# Side-chain replacements in a minibinder against a ParB-like nuclease family protein

The target was a ParB-like nuclease family protein from Kineococcus.

Target sequence: MGEIDVVADGEHRYRAALVTADGARSEHVVTSDSELLERVRATEAEEPFLVRRVLEVLLEASENSGNPVPPVVDLRQLDRERPELLPSVPLR

Starting binder sequence: SDEEIREAFKISKEAAKILKEFIEKNKGKLSLEEINILMNMLMKVHNILENLGIKYKGTGVIDEEEADKINDEINELLAELVKMRRKLEAQ

This is the structural model for those sequences.
């Protein structure tokens, strides 16, 4: 699995840089919100780690499938589409 | 090389310590902008430690238990910065 760098870029908003195992780079925006954090039992301080863990899952899936990780990842929408994913990622 | 990875880990530990001391010394004096900058600096240290941990897991090149402790400290510092930010936003 490649590298992931996550930094905050506003309230509930993050910029991420992904580098695949073969060196391909991509830039992403990830959004979250308070209701999502409450549903998955994550604190505001844990939000960036949740973002990182979700991107790890998406990057691994992308490397296996060849489909790129989307440039915009809305965690609320992802949770609606795959409600088992976000609660399952380890925050620690 | 292994030596370069050990040096990167050492630098990351030192950066986390410096950030911790700065945050503790300046509690109550930080602006919203400074809090956000510090949170991003802590996240960058966490990124380095996590990326090293993934790449060198089980190799013995880095002290994984120590890396976990530093990441726990980063978690605690982020929680403190969130509290400070909330207090400023409530004013």
């Amino acid at each position: 699995m490649g590298e992931i760098d996550v930094v905050a870029d506003g309230e509930h908003r993050y910029r991420a840089a992904l580098v695949t195992a073969d060196g391909a780079r991509s830039e992403h925006v990830v959004t979250s919100d308070s209701e999502l954090l409450e549903r998955v039992r994550a604190t505001e301080a844990e939000e960036p780690f949740l973002v990182r863990r979700v991107l790890e899952v998406l990057l691994e899936a992308s490397e296996n499938s060849g489909n790129p990780v989307p440039p915009v990842v809305d965690l609320r929408q992802l949770d609606r589409e795959r409600p088992e994913l976000l609660p399952s990622v380890p925050l620690r | 090389s292994d030596e370069e990875i050990r040096e990167a880990f050492k630098i990351s530990k030192e950066a986390a310590k410096i950030l911790k001391e700065f945050i503790e010394k300046n509690k109550g004096k930080l602006s919203l902008e400074e809090i956000n900058i510090l949170m991003n600096m802590l996240m960058k240290v966490h990124n380095i430690l996590e990326n090293l941990g993934i790449k060198y897991k089980g190799t013995g090149v880095i002290d994984e238990e120590e890396a976990d402790k530093i990441n726990d400290e980063i978690n605690e510092l982020l929680a403190e910065l969130v509290k400070m930010r909330r207090k400023l936003e409530a004013q």

All structures and outcomes described here were computed, and none was tested by experiment.

## The end of helix 3

Swapping in Glu89→Lys was predicted to make a far stronger binder. Near the end of the binder's helix 3, Glu89 had made no lasting contact, whereas Lys89 just reached target Glu11. Elsewhere, binder Met43 lost its packing against target Ala8. So light a touch hardly explained the gain, but reversing the charge may have suited this acidic target. This mutant became the parent sequence, the background for further replacements.

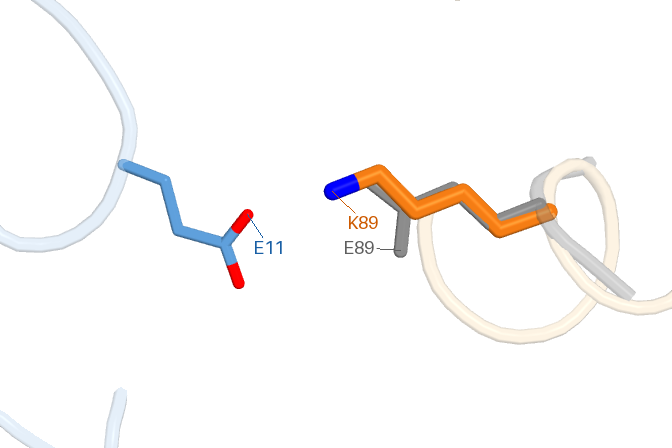
Glu89→Lys beside target Glu11, with the old side chain in gray, the new one in orange and the target residue in blue. The close-ups each come from a single predicted structure, whose polar contacts are dashed; the text goes by what most predictions agree on, which may be fewer bonds.

## Along helix 2

In the mutant combining Asn40→Lys, Ile54→Leu and Leu78→Lys, predicted recognition of the target was far poorer than in the parent sequence. On binder helix 2, Asn40 had hydrogen-bonded to the backbone of target Ala8, and Ile54 had rested against target Met1. On helix 3, Leu78 had lain against target Phe49. The mutant could not be placed reliably on the target, leaving each replacement's share of the loss unknown, and it was dropped.

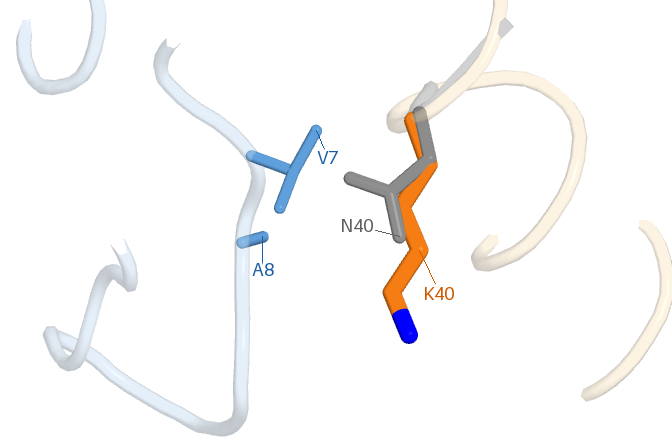
Asn40→Lys, overlaid on the parent's pose, with target Val7 and Ala8.

With Asn40→Leu and Glu50→Trp, the target was expected to be held far more weakly. Leucine could not supply the side-chain hydrogen bond to target Ala8, and tryptophan lacked the charge for Glu50's salt bridge with target Arg53. Either loss could have mattered, but no dependable complex emerged to show which. The parent sequence stayed as it was.

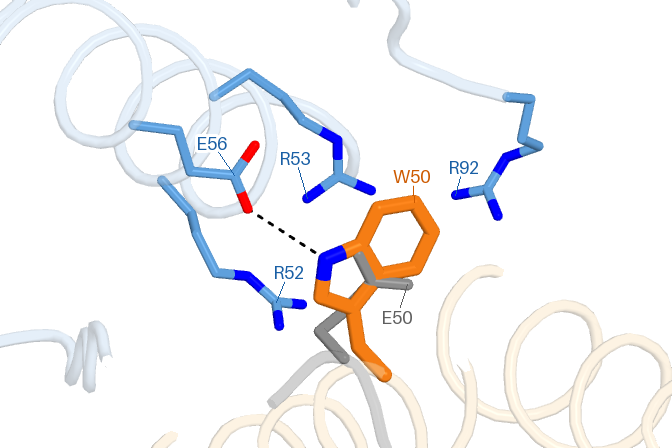
Glu50→Trp among target Arg52, Arg53, Glu56 and Arg92.

Introducing Ile5→Ala, Ile35→Val and Ile54→Met gave a stronger predicted binder. Binder positions 5, in helix 1, and 35, in helix 2, had no persistent target contact before or after. Met54 kept the packing against target Met1 and also reached target Glu56, while binder Asn47 lost a hydrogen bond to target Arg52. Methionine's longer, more flexible side chain may have helped, although its effect was not separated from the others. All three replacements entered the parent sequence.

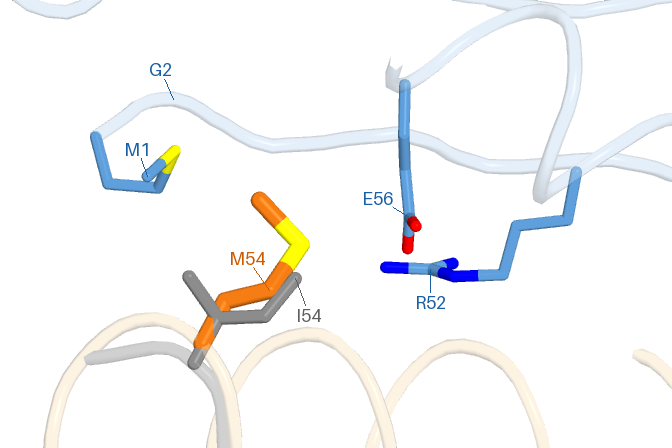
Ile54→Met with target Met1, Gly2, Arg52 and Glu56.

The Asn51→Ile mutant was computed to recognize the target far less well than the parent sequence. Binder Asn51 had packed against target Glu3 and hydrogen-bonded to the target's Ile4 backbone, Asp5 and Arg52, linking a strand and a helix. An amide can both donate and accept hydrogen bonds, while isoleucine's side chain does neither, which probably explained the loss. The mutant had no convincing bound arrangement and was set aside.

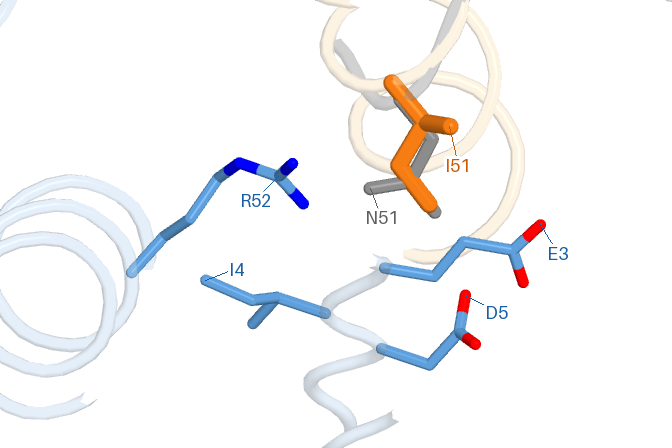
Asn51→Ile, overlaid on the parent's pose, with target Glu3, Ile4, Asp5 and Arg52.

## Around the target's helical face

With Asn71→Val and Asn75→Ala, both in binder helix 3, the target was predicted to be held more tightly. Asn71 had made no stable contact, whereas Val71 grazed target Phe49 and Arg92. Ala75 packed against target Phe49, as Asn75 had. Exchanging polar amides for compact nonpolar groups plausibly gave the aromatic ring better surroundings, though neither replacement was tested alone. Both were carried into the parent sequence.

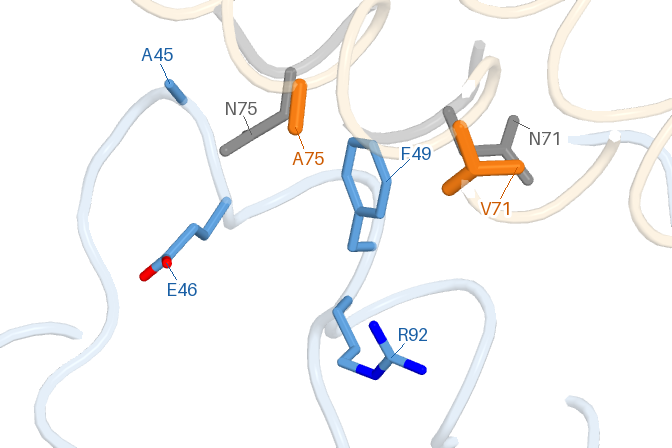
Asn75→Ala and Asn71→Val near target Ala45, Glu46, Phe49 and Arg92.

Swapping in Met43→Leu, Asn47→Arg and Leu78→Phe left a far weaker binder in the prediction. Binder Met43 had nestled among target Val6, Val7, Tyr14 and Pro48. Asn47 had packed against target Asp5 and Val6 and hydrogen-bonded to the Val6 backbone, while Leu78 had met target Phe49. Differently shaped or larger side chains may have fitted these sites poorly, but there was no trustworthy complex to inspect. None was kept.

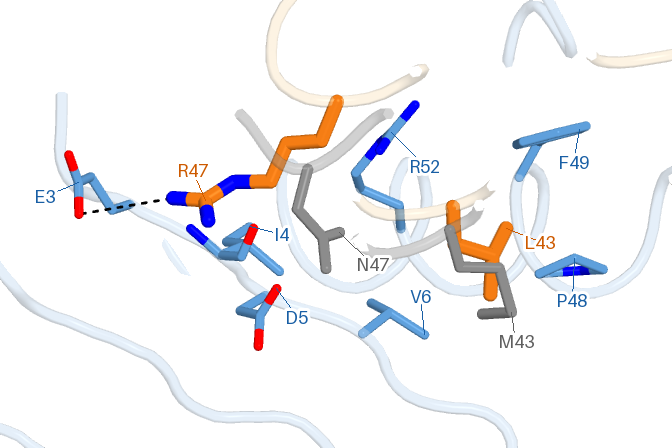
Asn47→Arg and Met43→Leu with target Asp5, Val6, Pro48, Phe49 and Arg52.

In the mutant carrying Lys44→Met, Glu50→Leu and Ala75→Lys, modelled recognition was poorer than in the parent sequence. Binder Met44 only brushed target Val7, against which lysine had packed. Leu50 still leaned on target Arg52 but gave up the salt bridge with Arg53. Lys75 stayed against target Phe49 and added a hydrogen bond to the backbone of target Leu91. That bond apparently did not offset the combined costs, and the parent sequence was retained.

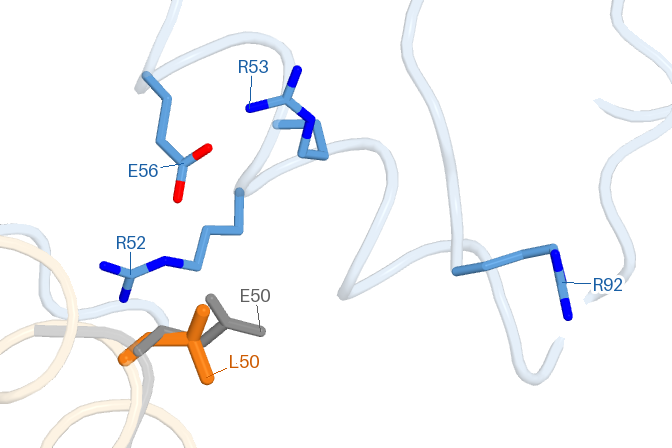
Glu50→Leu beside target Arg52, Arg53, Glu56 and Arg92.

With Met43→Glu and Met54→Leu, the predicted hold on the target was far weaker. Glutamate put a charge where binder Met43 had occupied a largely nonpolar patch, and stripping water from a carboxylate is costly. That seemed the likelier cause, but binder Met54, which had packed against target Glu56, changed too. No reliable placement was found, and both replacements were discarded.

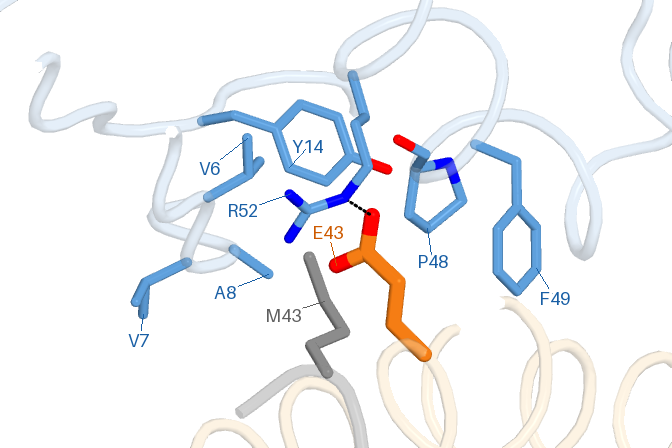
Met43→Glu with target Val6, Val7, Ala8, Tyr14 and Pro48.

Introducing Leu78→Thr and Val82→Met in helix 3 produced a weaker predicted binder. Where Leu78 had packed against target Phe49, the shorter, more polar threonine only skimmed that ring and target Ala45. Met82 kept valine's contacts with target Glu44 and Ala45. Binder Met43 and Lys55 gained packing against target Ala8 and Met1, respectively. Reduced cover over Phe49 was a plausible cause, though not an isolated one, and the pair was not adopted.

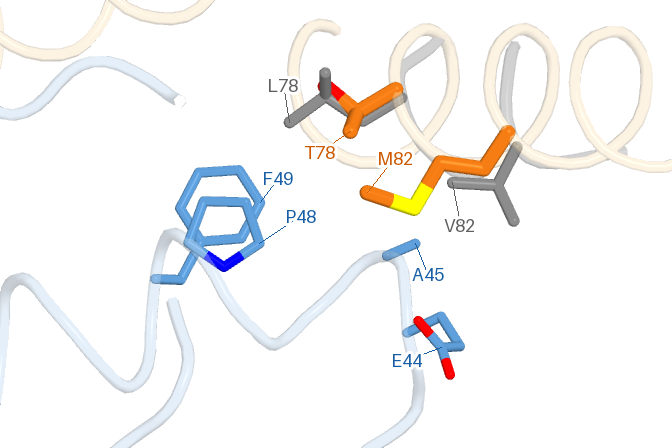
Val82→Met and Leu78→Thr facing target Glu44, Ala45, Pro48 and Phe49.

## The target's N-terminal strand and the neighbouring helix

In the Asn40→Arg mutant, computed recognition fell far below that of the parent sequence. The hydrogen bond to the backbone of target Ala8 disappeared, and arginine made only glancing contact with target Val7. Binder Lys44 also came away from Val7, although Met43 gained contact with Ala8. Arginine can donate hydrogen bonds, so the result suggested that asparagine's length and geometry mattered as well as its polarity. Asn40 was retained.

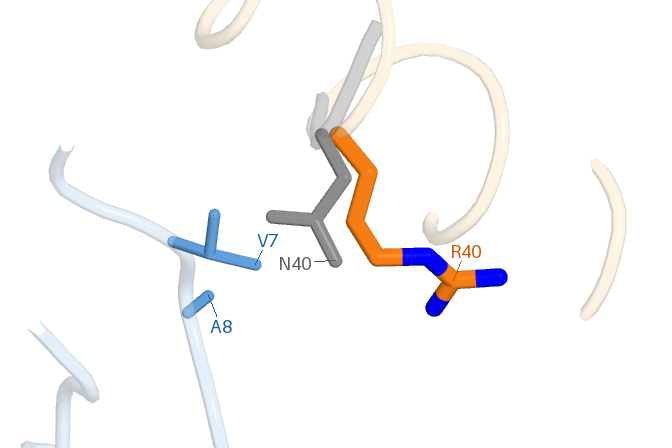
Asn40→Arg next to target Val7 and Ala8.

With Asn40→Ile, Lys44→Tyr and Asp68→Trp, the target was expected to be held far more loosely. Isoleucine removed the amide that had bonded to target Ala8. Bulky rings replaced binder Lys44, which had rested on target Val7, and Asp68 of helix 3, which had scarcely reached target Arg92. Without a credible bound structure these effects could not be untangled, and the parent sequence stood.

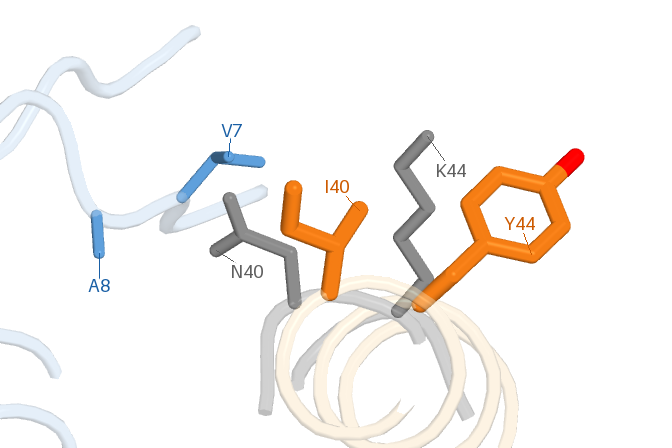
Asn40→Ile and Lys44→Tyr alongside target Val7 and Ala8.

Swapping in Asn47→Met alone was predicted to leave a far weaker binder. Methionine might have offered packing against target Asp5 and Val6, but it could not reproduce asparagine's hydrogen bond to the Val6 backbone. The strand therefore seemed to need a compact polar partner here, an inference from the parent's contacts because the mutant's placement was uncertain. Asn47 stayed.

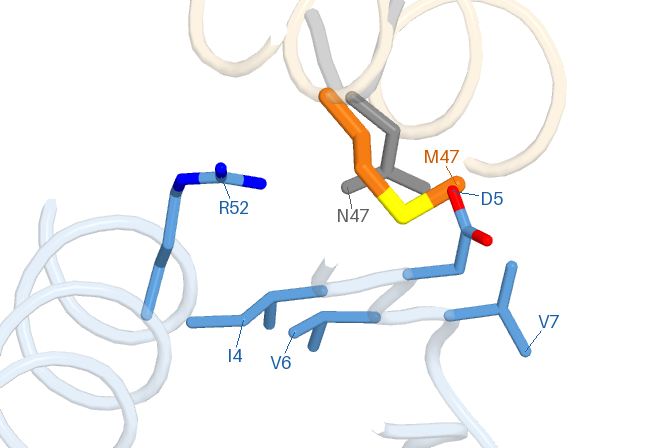
Asn47→Met, overlaid on the parent's pose, with target Ile4, Asp5, Val6, Val7 and Arg52.

In the mutant with Lys44→Glu, Ala75→Trp and Arg86→Tyr, predicted recognition was far poorer than in the parent sequence. Binder Glu44 still packed against target Val7 but brought a negative charge close to target Asp5. Trp75 spread across target Glu46, Phe49, Leu91 and Arg92. Binder Tyr86 offered target Glu44 a hydrogen bond in place of arginine's salt bridge. Less favorable charge pairing may have outweighed the broader packing, or tryptophan may itself have fitted badly. The mutant was dropped.

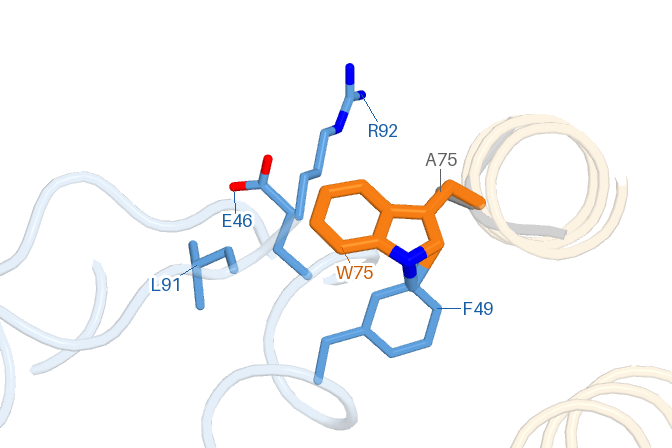
Ala75→Trp with target Glu46, Phe49, Leu91 and Arg92.

With Asn40→Lys on its own, the modelled grip on the target was far weaker. Lysine lost the bond to target Ala8 and found no lasting contact in return. Binder Met43 parted from target Val7 and Tyr14, and binder Lys44 also left Val7. These wider losses suggested that Asn40 helped seat this stretch of helix 2 against the strand. The replacement was not kept.

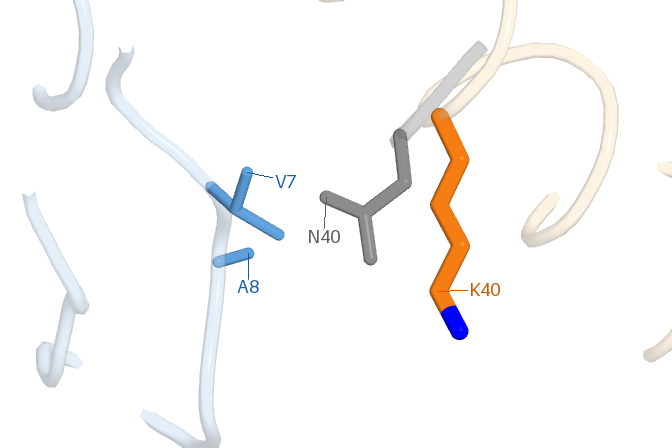
Asn40→Lys near target Val7 and Ala8.

Introducing Glu50→Tyr and Ala75→Phe gave a far weaker predicted binder. Tyr50 packed against target Arg52 and Glu56 and hydrogen-bonded to the latter, removing a like-charge pairing with Glu56 but also the salt bridge with target Arg53. Phe75 touched target Ala45, Glu46, Phe49 and Arg92.

Neighbouring contacts shifted too. Target Arg52 gained packing from binder His46 and exchanged its hydrogen bond with binder Asn51 for one with Asn47. Binder Met43 reached target Ala8, while Met54 left target Glu56. The rings may have disturbed a better polar arrangement despite their added contacts, and neither was carried forward.

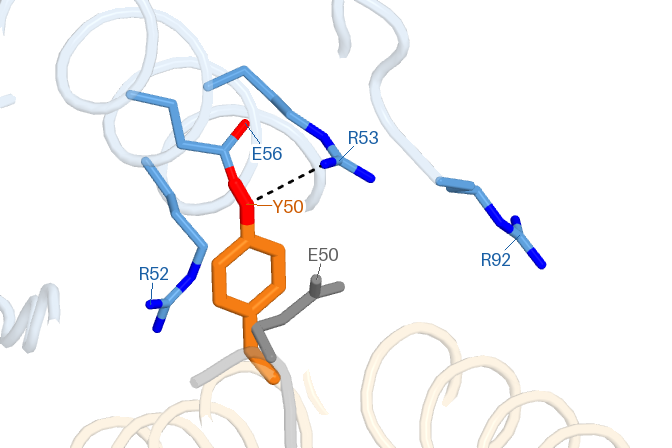
Glu50→Tyr among target Arg52, Arg53, Glu56 and Arg92.

The Asn40→Phe mutant was computed to recognize the target far less well than the parent sequence. The ring settled against target Val7, but the hydrogen bond to target Ala8 was gone, as was binder Lys44's packing against Val7. Nonpolar contact seemed no better a substitute for the amide than a long, charged side chain had been. The parent sequence was unchanged.

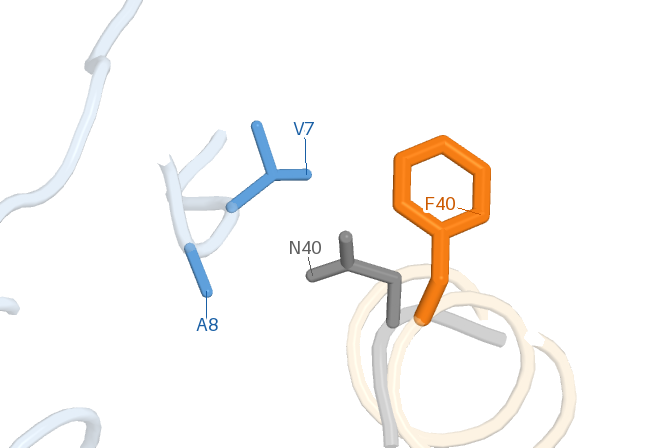
Asn40→Phe beside target Val7 and Ala8.

With Asn51→Leu, the target was predicted to be held far more weakly. Leucine resembles asparagine in shape but could not make its hydrogen bonds to target Ile4, Asp5 and Arg52, and no well-defined complex resulted. Since isoleucine had fared similarly, the missing polar group was a likelier explanation than the position of the branch. Asn51 was kept.

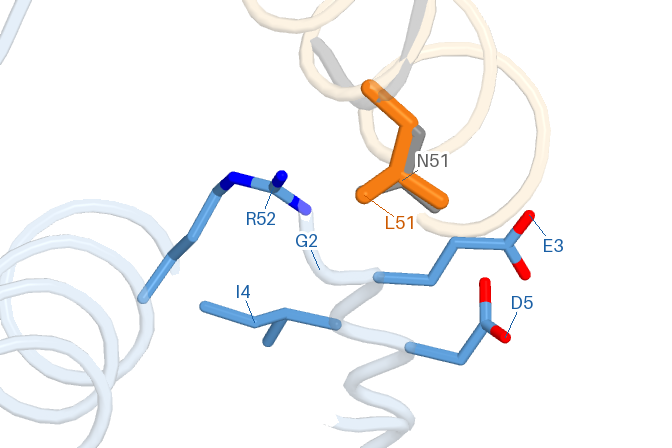
Asn51→Leu, overlaid on the parent's pose, with target Gly2, Glu3, Ile4, Asp5 and Arg52.

## The interface as a whole

The highest-ranked design carried Ile5→Ala, Ile35→Val, Ile54→Met, Asn71→Val, Asn75→Ala and Glu89→Lys, and was predicted to bind far better than the starting sequence.

Its sequence: SDEEAREAFKISKEAAKILKEFIEKNKGKLSLEEVNILMNMLMKVHNILENLGMKYKGTGVIDEEEADKIVDEIAELLAELVKMRRKLKAQ

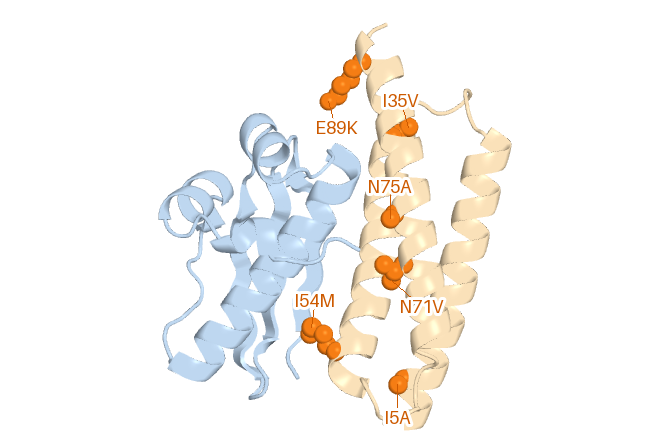
The whole final complex, with the target in pale blue, the binder in pale orange and side chains that differ from the start as orange spheres.

On binder helix 2, the predictions most clearly favored asparagine at positions 40, 47 and 51, where short amides hydrogen-bonded to the target backbone at Ala8, Val6 and Ile4. Every single replacement tried at these positions brought a large predicted loss. They also favored nonpolar Met43 among target Val6, Val7, Tyr14 and Pro48, Lys44 against target Val7, acidic Glu50 opposite target Arg53, and flexible Met54 beside target Glu56, although that evidence came only from combined replacements.

On helix 3, the favored design met target Phe49 with small Ala75 and aliphatic Leu78, assisted by His46 from helix 2, with Val71 at the margin. Binder Val82 packed against target Glu44 and Ala45, while binder Arg85 and Arg86 formed salt bridges with that glutamate. None of these was varied alone. Lysine in place of glutamate at binder position 89 was the one gain traced to a single replacement, despite its slight contact.

The predictions argued against exchanging the strand-binding asparagines for hydrophobic or long, charged side chains. Less directly, they disfavored a charge at binder position 43, a polar residue at 78, bulk at 75, and giving up salt bridges for additional packing.